# Review of a minibinder against Neocallimastix californiae Nup54

The target is the nucleoporin Nup54 alpha-helical domain-containing protein from Neocallimastix californiae.

Target sequence: MNVFKILNTLPLLENYNNDINEWIEELTELFELWNIKEQERRFILCKECVNKEIRYVLDELKEKNNQVPSLKEIKIALEEYLEITSSVKYWNLINLKINSNESISNFNYKYLRKYNDIDSNIKKLITVNNYVNSIRSRIYPCLRILEEEIEDIKEAIKYAEKVERIEKKLNLNLNNIYKNNKME

Starting binder sequence: MKKFEKNRQKRKEMRELFKELDKVLKKLAKAIENGEDPETIKTLASEIEFIIAAIDKLRKQLKS

Here is the predicted structure of the unmutated complex.
Amino acid sequence: MNVFKILNTLPLLENYNNDINEWIEELTELFELWNIKEQERRFILCKECVNKEIRYVLDELKEKNNQVPSLKEIKIALEEYLEITSSVKYWNLINLKINSNESISNFNYKYLRKYNDIDSNIKKLITVNNYVNSIRSRIYPCLRILEEEIEDIKEAIKYAEKVERIEKKLNLNLNNIYKNNKME
Amino acid sequence: MKKFEKNRQKRKEMRELFKELDKVLKKLAKAIENGEDPETIKTLASEIEFIIAAIDKLRKQLKS
């Protein structure tokens, strides 16, 4: 067992940017991959995934239980401590931003996953302008969405992918034209 | 330890802001569903923006 490889692959948990369920699932997959069955070792690895504040919460849980807590008990305790609410999911979505080298298609997959996890009554409050802000570094798709006055967020998401495909086609054609003219 | 306790207090404040944000989000959704007047909707939207700004400020402080 390579300890450095395990430590480098640990899924980290941050207070307000992480899905606790997803974190637990990733840990379980890691433990199965590396055949880590001992509860004490699993607990030590969980503590390596978190900051000092959350580590303190885990230590208190162990002390209260007088035994090493299970992943299920850890999940429940962290959800209670972090008070994960609809507003946390809302905040995480409106602050999600496309990376400079990320395609709109890949970003939209992540965005829709988070969007669909939001409570239906709160989902109504998420607007096309919120989505445009998430991809605002991609100026042309944003301008086209606003120009078309698209009001449905799922239509805006789909349209942004279409605009990106068209833009890539145009850039390829322009590069070919420029390259041919330069040789002449 | 003092840095740990300062950060713990800020995280507690941030959780209270998320609780307040949850209440205002639900109020706004209900106000829109009920067709309440534009002034009420504008006020609730402004409260949401204020709360989000406060959360963003605390998050930046925790990352530094």

Binding was never measured, and every structure and outcome here is a computed prediction.

Step 1. The edits are L21A and L28M, both in binder helix 1, where L21 rests against target S87 and L28 against target L125. The pair is predicted to bind far more weakly than the starting design, which remains the baseline. The variant has no reliable placement on the target. Alanine removes most of a leucine's nonpolar surface and methionine is more flexible, so either could loosen the fit.

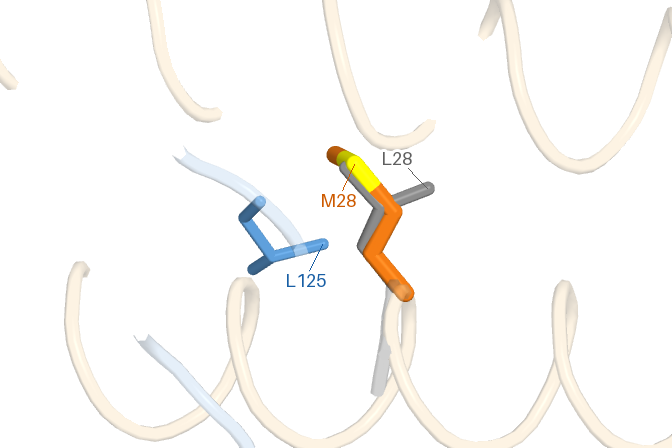
L28M near target L125, overlaid on the baseline pose, with the old side chain gray, the new one orange and target residues blue. Throughout, dashed lines are the polar contacts of just the one model drawn; the discussion ignores those that don't recur across predictions.

Step 2. L25W in binder helix 1 comes with I52F in helix 2. L25 sits among target S87, Y90, I122 and L125, while I52 lies against target W91 and I94. Together the edits are predicted to destabilize the complex severely, and the baseline stands. No dependable binding mode emerges. Both introduce bulky, rigid rings, which may crowd sites that the smaller aliphatic side chains already fill.

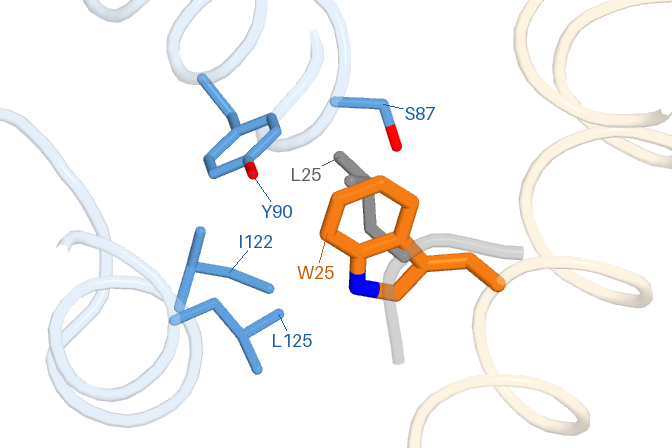
L25W with target S87, Y90, I122 and L125.

Step 3. K26M and A29W both alter binder helix 1. K26 only grazes target I122 and N121, and A29 sits against target L125. The combination is predicted to be very harmful and is dropped. The binder's position becomes uncertain. Tryptophan may not fit where a methyl group meets the target, though the loss of the lysine cannot be cleared of blame.

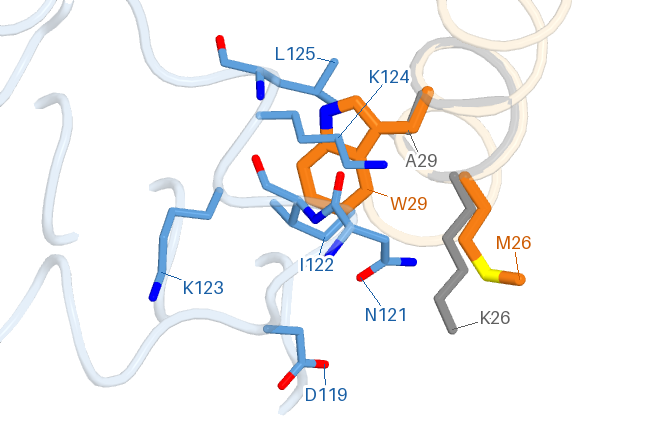
A29W and K26M, overlaid on the baseline pose, with target N121, I122 and L125.

Step 4. F4E and R11H lie toward the start of binder helix 1. F4 has no lasting target contact, and R11 just brushes target Y16. This variant is predicted to bind more tightly and becomes the baseline. H11 now packs against Y16, E4 stays clear of the target, and binder D22 settles against target T85 and S87. A compact ring may suit the tyrosine better than a mobile arginine, and glutamate near a helix's N-terminus can steady it, but the two effects are not separated.

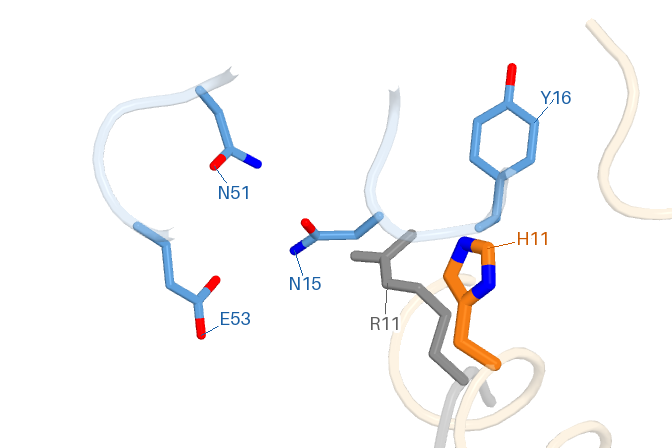
R11H with target N15, Y16, N51 and E53.

Step 5. H11R restores arginine in binder helix 1, and I52V shortens a side chain in helix 2. In the baseline, H11 meets target Y16 and I52 meets target W91. Binding is predicted to be much weaker, so neither edit is kept. The prediction cannot settle on an arrangement for the complex. Since the starting design docks with R11, suspicion falls on valine's shorter reach, although I52V is not tested alone.

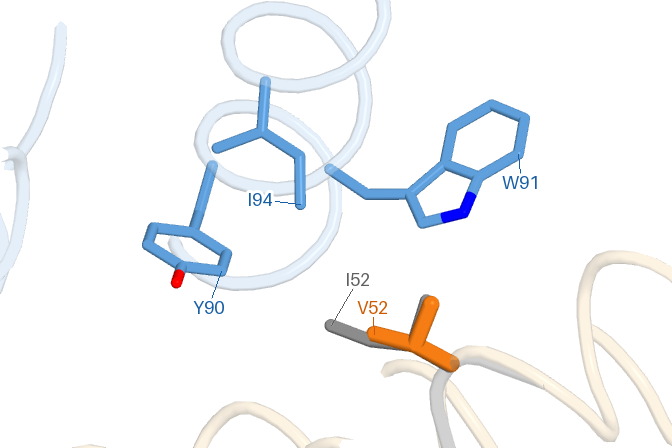
I52V, overlaid on the baseline pose, with target Y90, W91 and I94.

Step 6. F18K and L25Y change the middle of binder helix 1. F18 packs against target S87, V88 and W91 and makes a backbone hydrogen bond to S87, while L25 contacts target S87, Y90, I122 and L125. The edits are predicted to destabilize the complex greatly, leaving the baseline unchanged. No credible pose remains. A charge at 18 and a larger, hydroxyl-bearing ring at 25 could each disrupt this largely nonpolar surface.

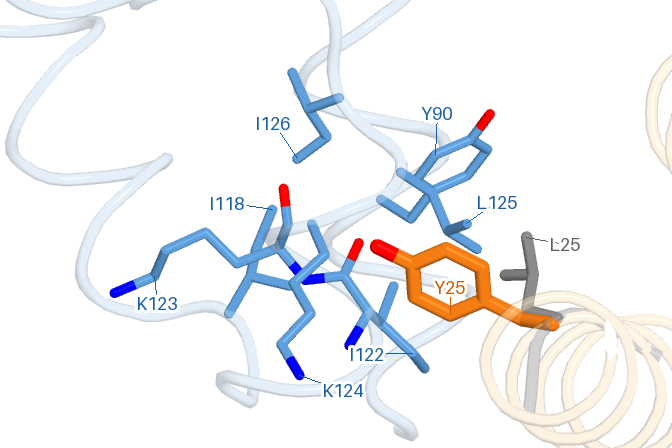
L25Y, overlaid on the baseline pose, with target Y90, I118, I122, L125 and I126.

Step 7. A29K in binder helix 1 is paired with I52Q in helix 2, replacing residues that lie against target L125 and W91, respectively. The variant is predicted to bind far more weakly and is set aside. Its docking is unresolved. Both edits put polar groups against hydrophobic target side chains, where they would probably shed water with little in return.

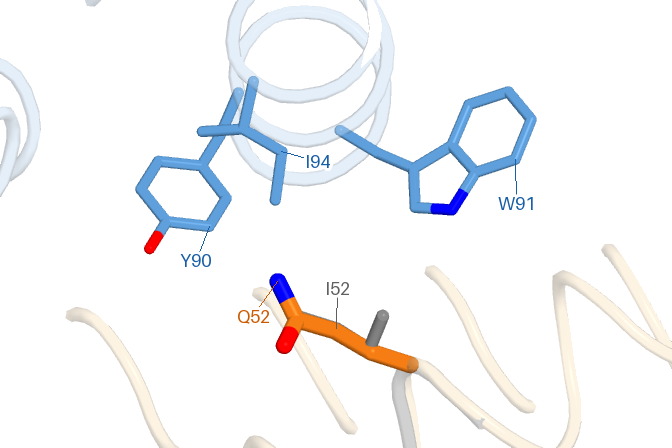
I52Q, overlaid on the baseline pose, with target Y90, W91 and I94.

Step 8. R59L changes a residue late in binder helix 2 that lies against target W91. The edit is predicted to be harmful, and arginine stays. Leucine still touches W91, but the binder shifts and its D22 no longer packs against target S87. Arginine's length and positive charge can both favor contact with an indole ring, so hydrophobic contact alone may be a poor substitute.

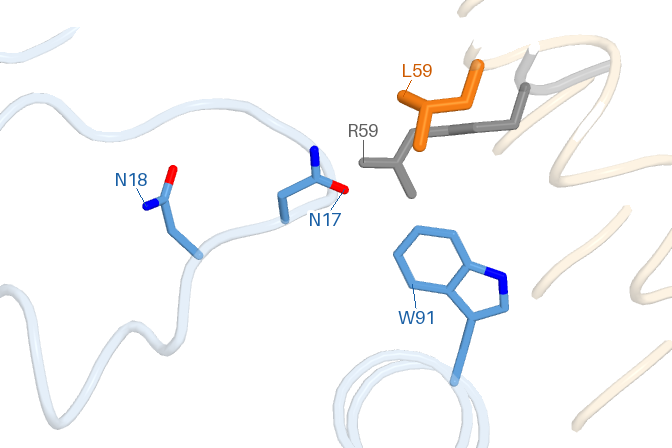
R59L with target N17, N18 and W91.

Step 9. F18Y adds a hydroxyl to the ring in binder helix 1 that nestles against target S87, V88 and W91. This edit alone is predicted to destabilize the complex severely, and the baseline keeps F18. The binder can no longer be placed with confidence. The site may have neither room nor a hydrogen-bond partner for the hydroxyl, and a need for a nonpolar side chain would also fit the result with F18K.

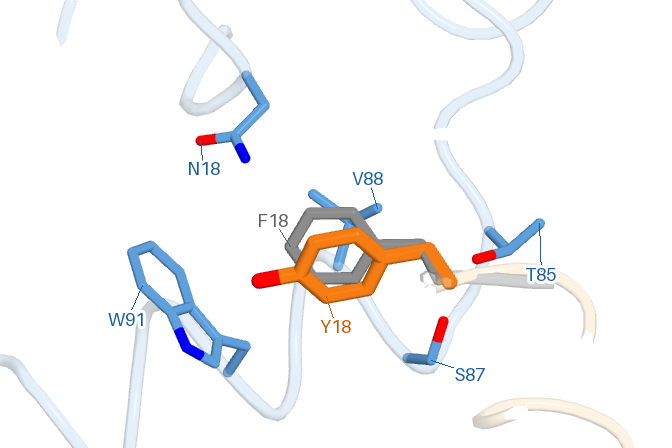
F18Y, overlaid on the baseline pose, with target T85, S87, V88 and W91.

Step 10. D56R and R59I sit a turn apart in binder helix 2. D56 hydrogen-bonds to target W91, and R59 packs against the same residue. The pair is predicted to be very harmful and is not carried forward. No trustworthy complex forms in the prediction. Arginine at 56 cannot accept a hydrogen bond from the indole NH, and isoleucine at 59 may share leucine's shortcomings, so both could contribute.

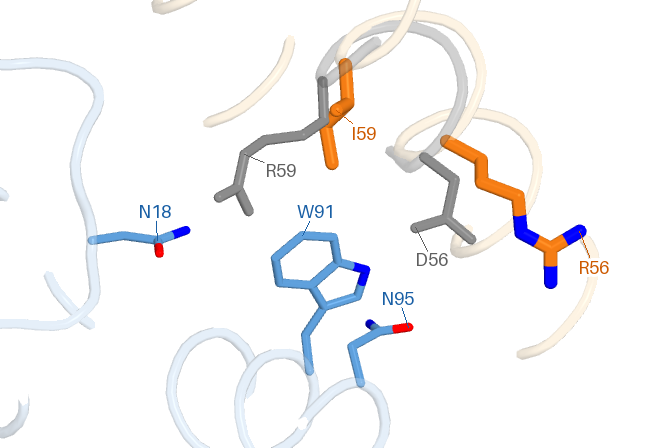
R59I and D56R, overlaid on the baseline pose, with target N18, W91 and N95.

Step 11. L21Y replaces the leucine in binder helix 1 that rests on target S87. The result is predicted to bind much more weakly, so L21 is retained. The binding geometry becomes unclear. Tyrosine may be too large for this close approach to the target helix. Taken with the variant carrying L21A, this suggests a preference for a medium-sized side chain.

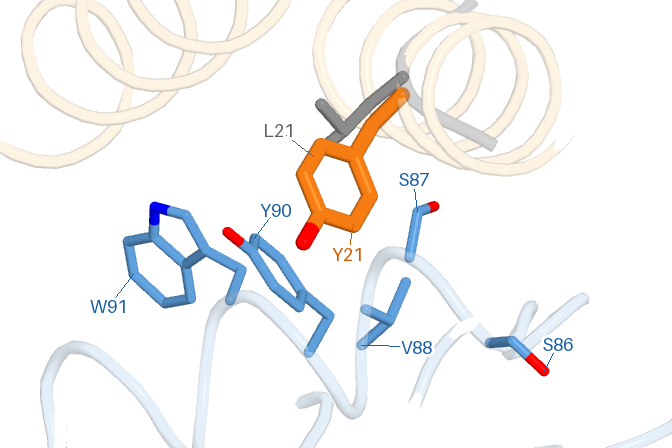
L21Y, overlaid on the baseline pose, with target S86, S87, V88, Y90 and W91.

Step 12. D56N swaps a carboxylate for an amide in binder helix 2, where D56 hydrogen-bonds to target W91. The edit is predicted to stabilize the complex and joins the baseline. N56 keeps the bond to W91 and adds one to target N95, although binder D22 loses its packing on target T85 and its hydrogen bond to the S87 backbone. The gain plausibly comes from an amide that can both accept and donate hydrogen bonds and costs less to bury than a charge.

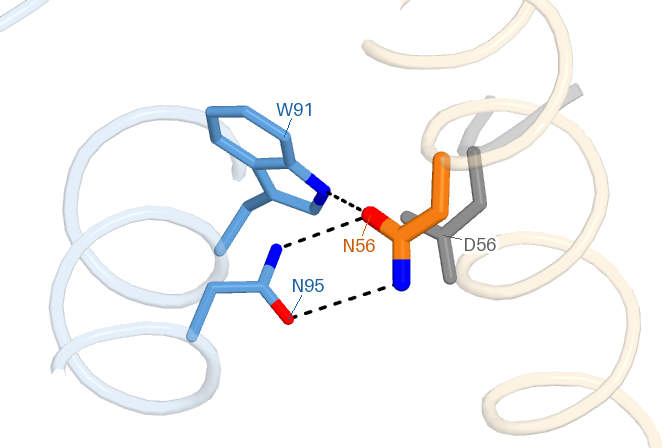
D56N with target W91 and N95.

Step 13. N7K adds a positive charge early in binder helix 1, at a position with no persistent target contact. It is predicted to be harmless but brings no clear gain, so the baseline keeps N7. Lysine does not engage the target either, which probably explains the indifference.

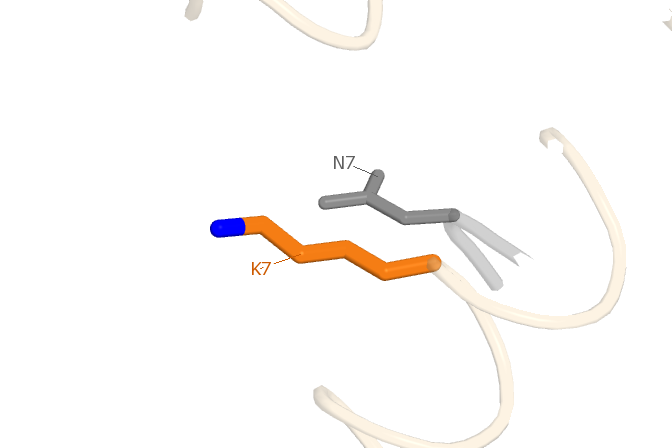
N7K, with no target residue close enough to be drawn.

Step 14. H11Y enlarges the ring in binder helix 1 that lies against target Y16. The variant is predicted to bind more tightly and becomes the baseline. Y11 packs against target N15 and hydrogen-bonds to target N17. Meanwhile binder M14 and F18 come to rest against Y16, and binder R15 hydrogen-bonds to it. Tyrosine's reach and hydroxyl seem to suit this polar loop, letting more of the helix engage it.

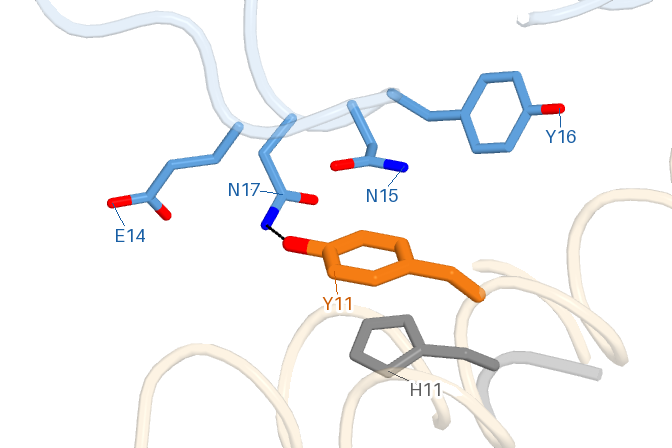
H11Y with target E14, N15, Y16 and N17.

Step 15. I32T alters the far end of binder helix 1, where I32 makes only glancing contact with target L125. The edit is predicted to be harmful and is discarded. Threonine skims L125 much as isoleucine does, so the contacts do not explain the loss. A more polar residue may weaken the binder's own packing.

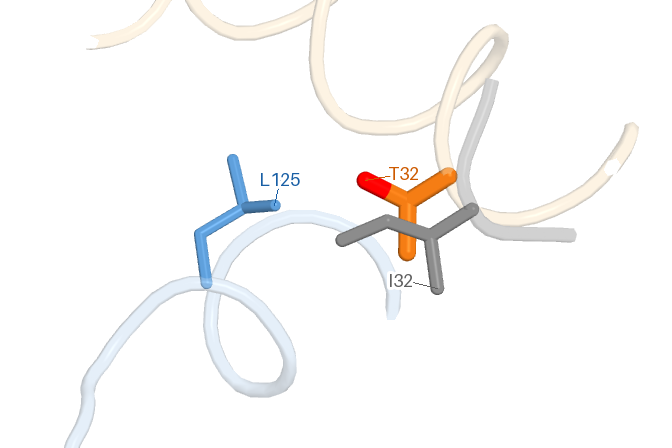
I32T with target L125.

Step 16. I32H puts an imidazole at the same helix 1 position, again replacing the isoleucine at the fringe of target L125. Binding is predicted to be weaker, and I32 stays. Histidine packs more fully against L125, but the salt bridge between binder K19 and target E83 disappears. Both replacements at 32 are more polar than isoleucine, which suggests that nonpolar character matters more here than added contact.

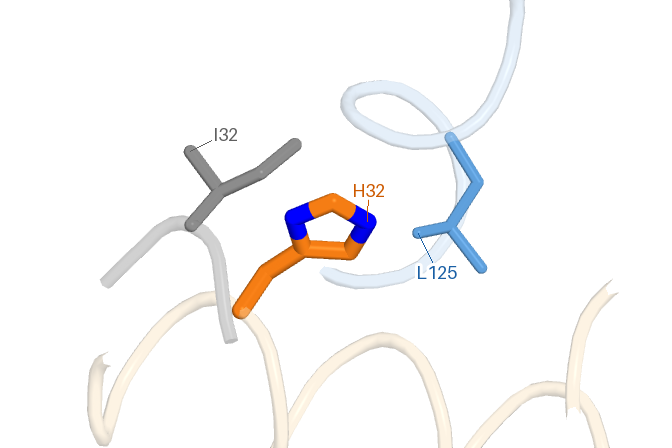
I32H with target L125.

Step 17. L62Q changes the end of binder helix 2, where L62 lightly touches target N17. The edit is predicted to destabilize the complex, and the baseline holds. Q62 has no steady target contact, and binder R15 trades its hydrogen bond to target Y16 for a salt bridge with target E83. Binder Y11 gains packing on Y16, and binder R59 gains a hydrogen bond to N17. These mixed changes give no clear reason for the loss.

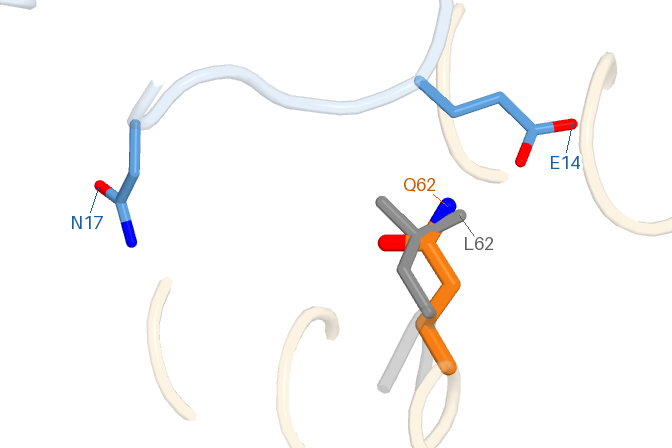
L62Q with target E14 and N17.

The best design is the one from step 14, which differs from the start by F4E, R11Y and D56N. It is predicted to bind far more tightly than the starting design, with a confidently modelled interface.

Final binder sequence: MKKEEKNRQKYKEMRELFKELDKVLKKLAKAIENGEDPETIKTLASEIEFIIAAINKLRKQLKS

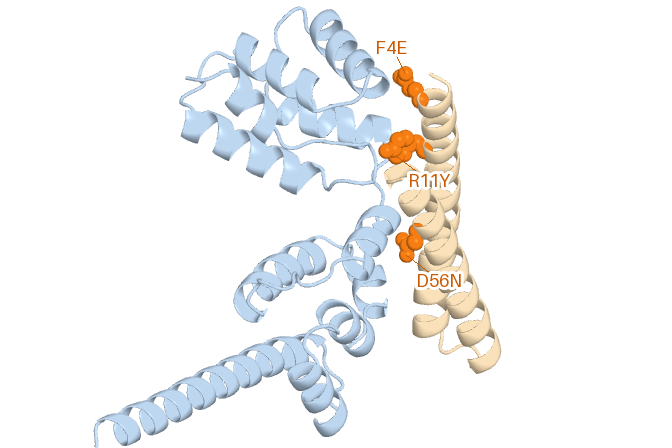
The whole final complex, with the target pale blue, the binder pale orange and the side chains that differ from the start as orange spheres.

The predictions favor a closely fitted nonpolar face on binder helix 1. F18 covers target Y16, S87, V88 and W91, L21 meets S87, and L25, L28 and A29 reach the patch around target L125. Phenylalanine at 18 and leucine at 21 have the most direct support, since tyrosine alone at either position is predicted to be very harmful. The case for leucines at 25 and 28 and alanine at 29 rests on paired edits, as does that for I52 in helix 2, which lies against target Y90 in the final complex.

Around that face, the predictions favor specific polar partners. Tyrosine at binder position 11 suits the target's N15 to N17 loop, with binder M14 and R15 against target Y16 and binder K19 paired with target E83. At target W91, binder I55 supplies packing, an amide at 56 bridges to target N95, and arginine at 59 is preferred to leucine. They argue against added bulk or charge on the nonpolar face, and against polar replacements for binder I32 and L62, even though those residues hardly reach the target.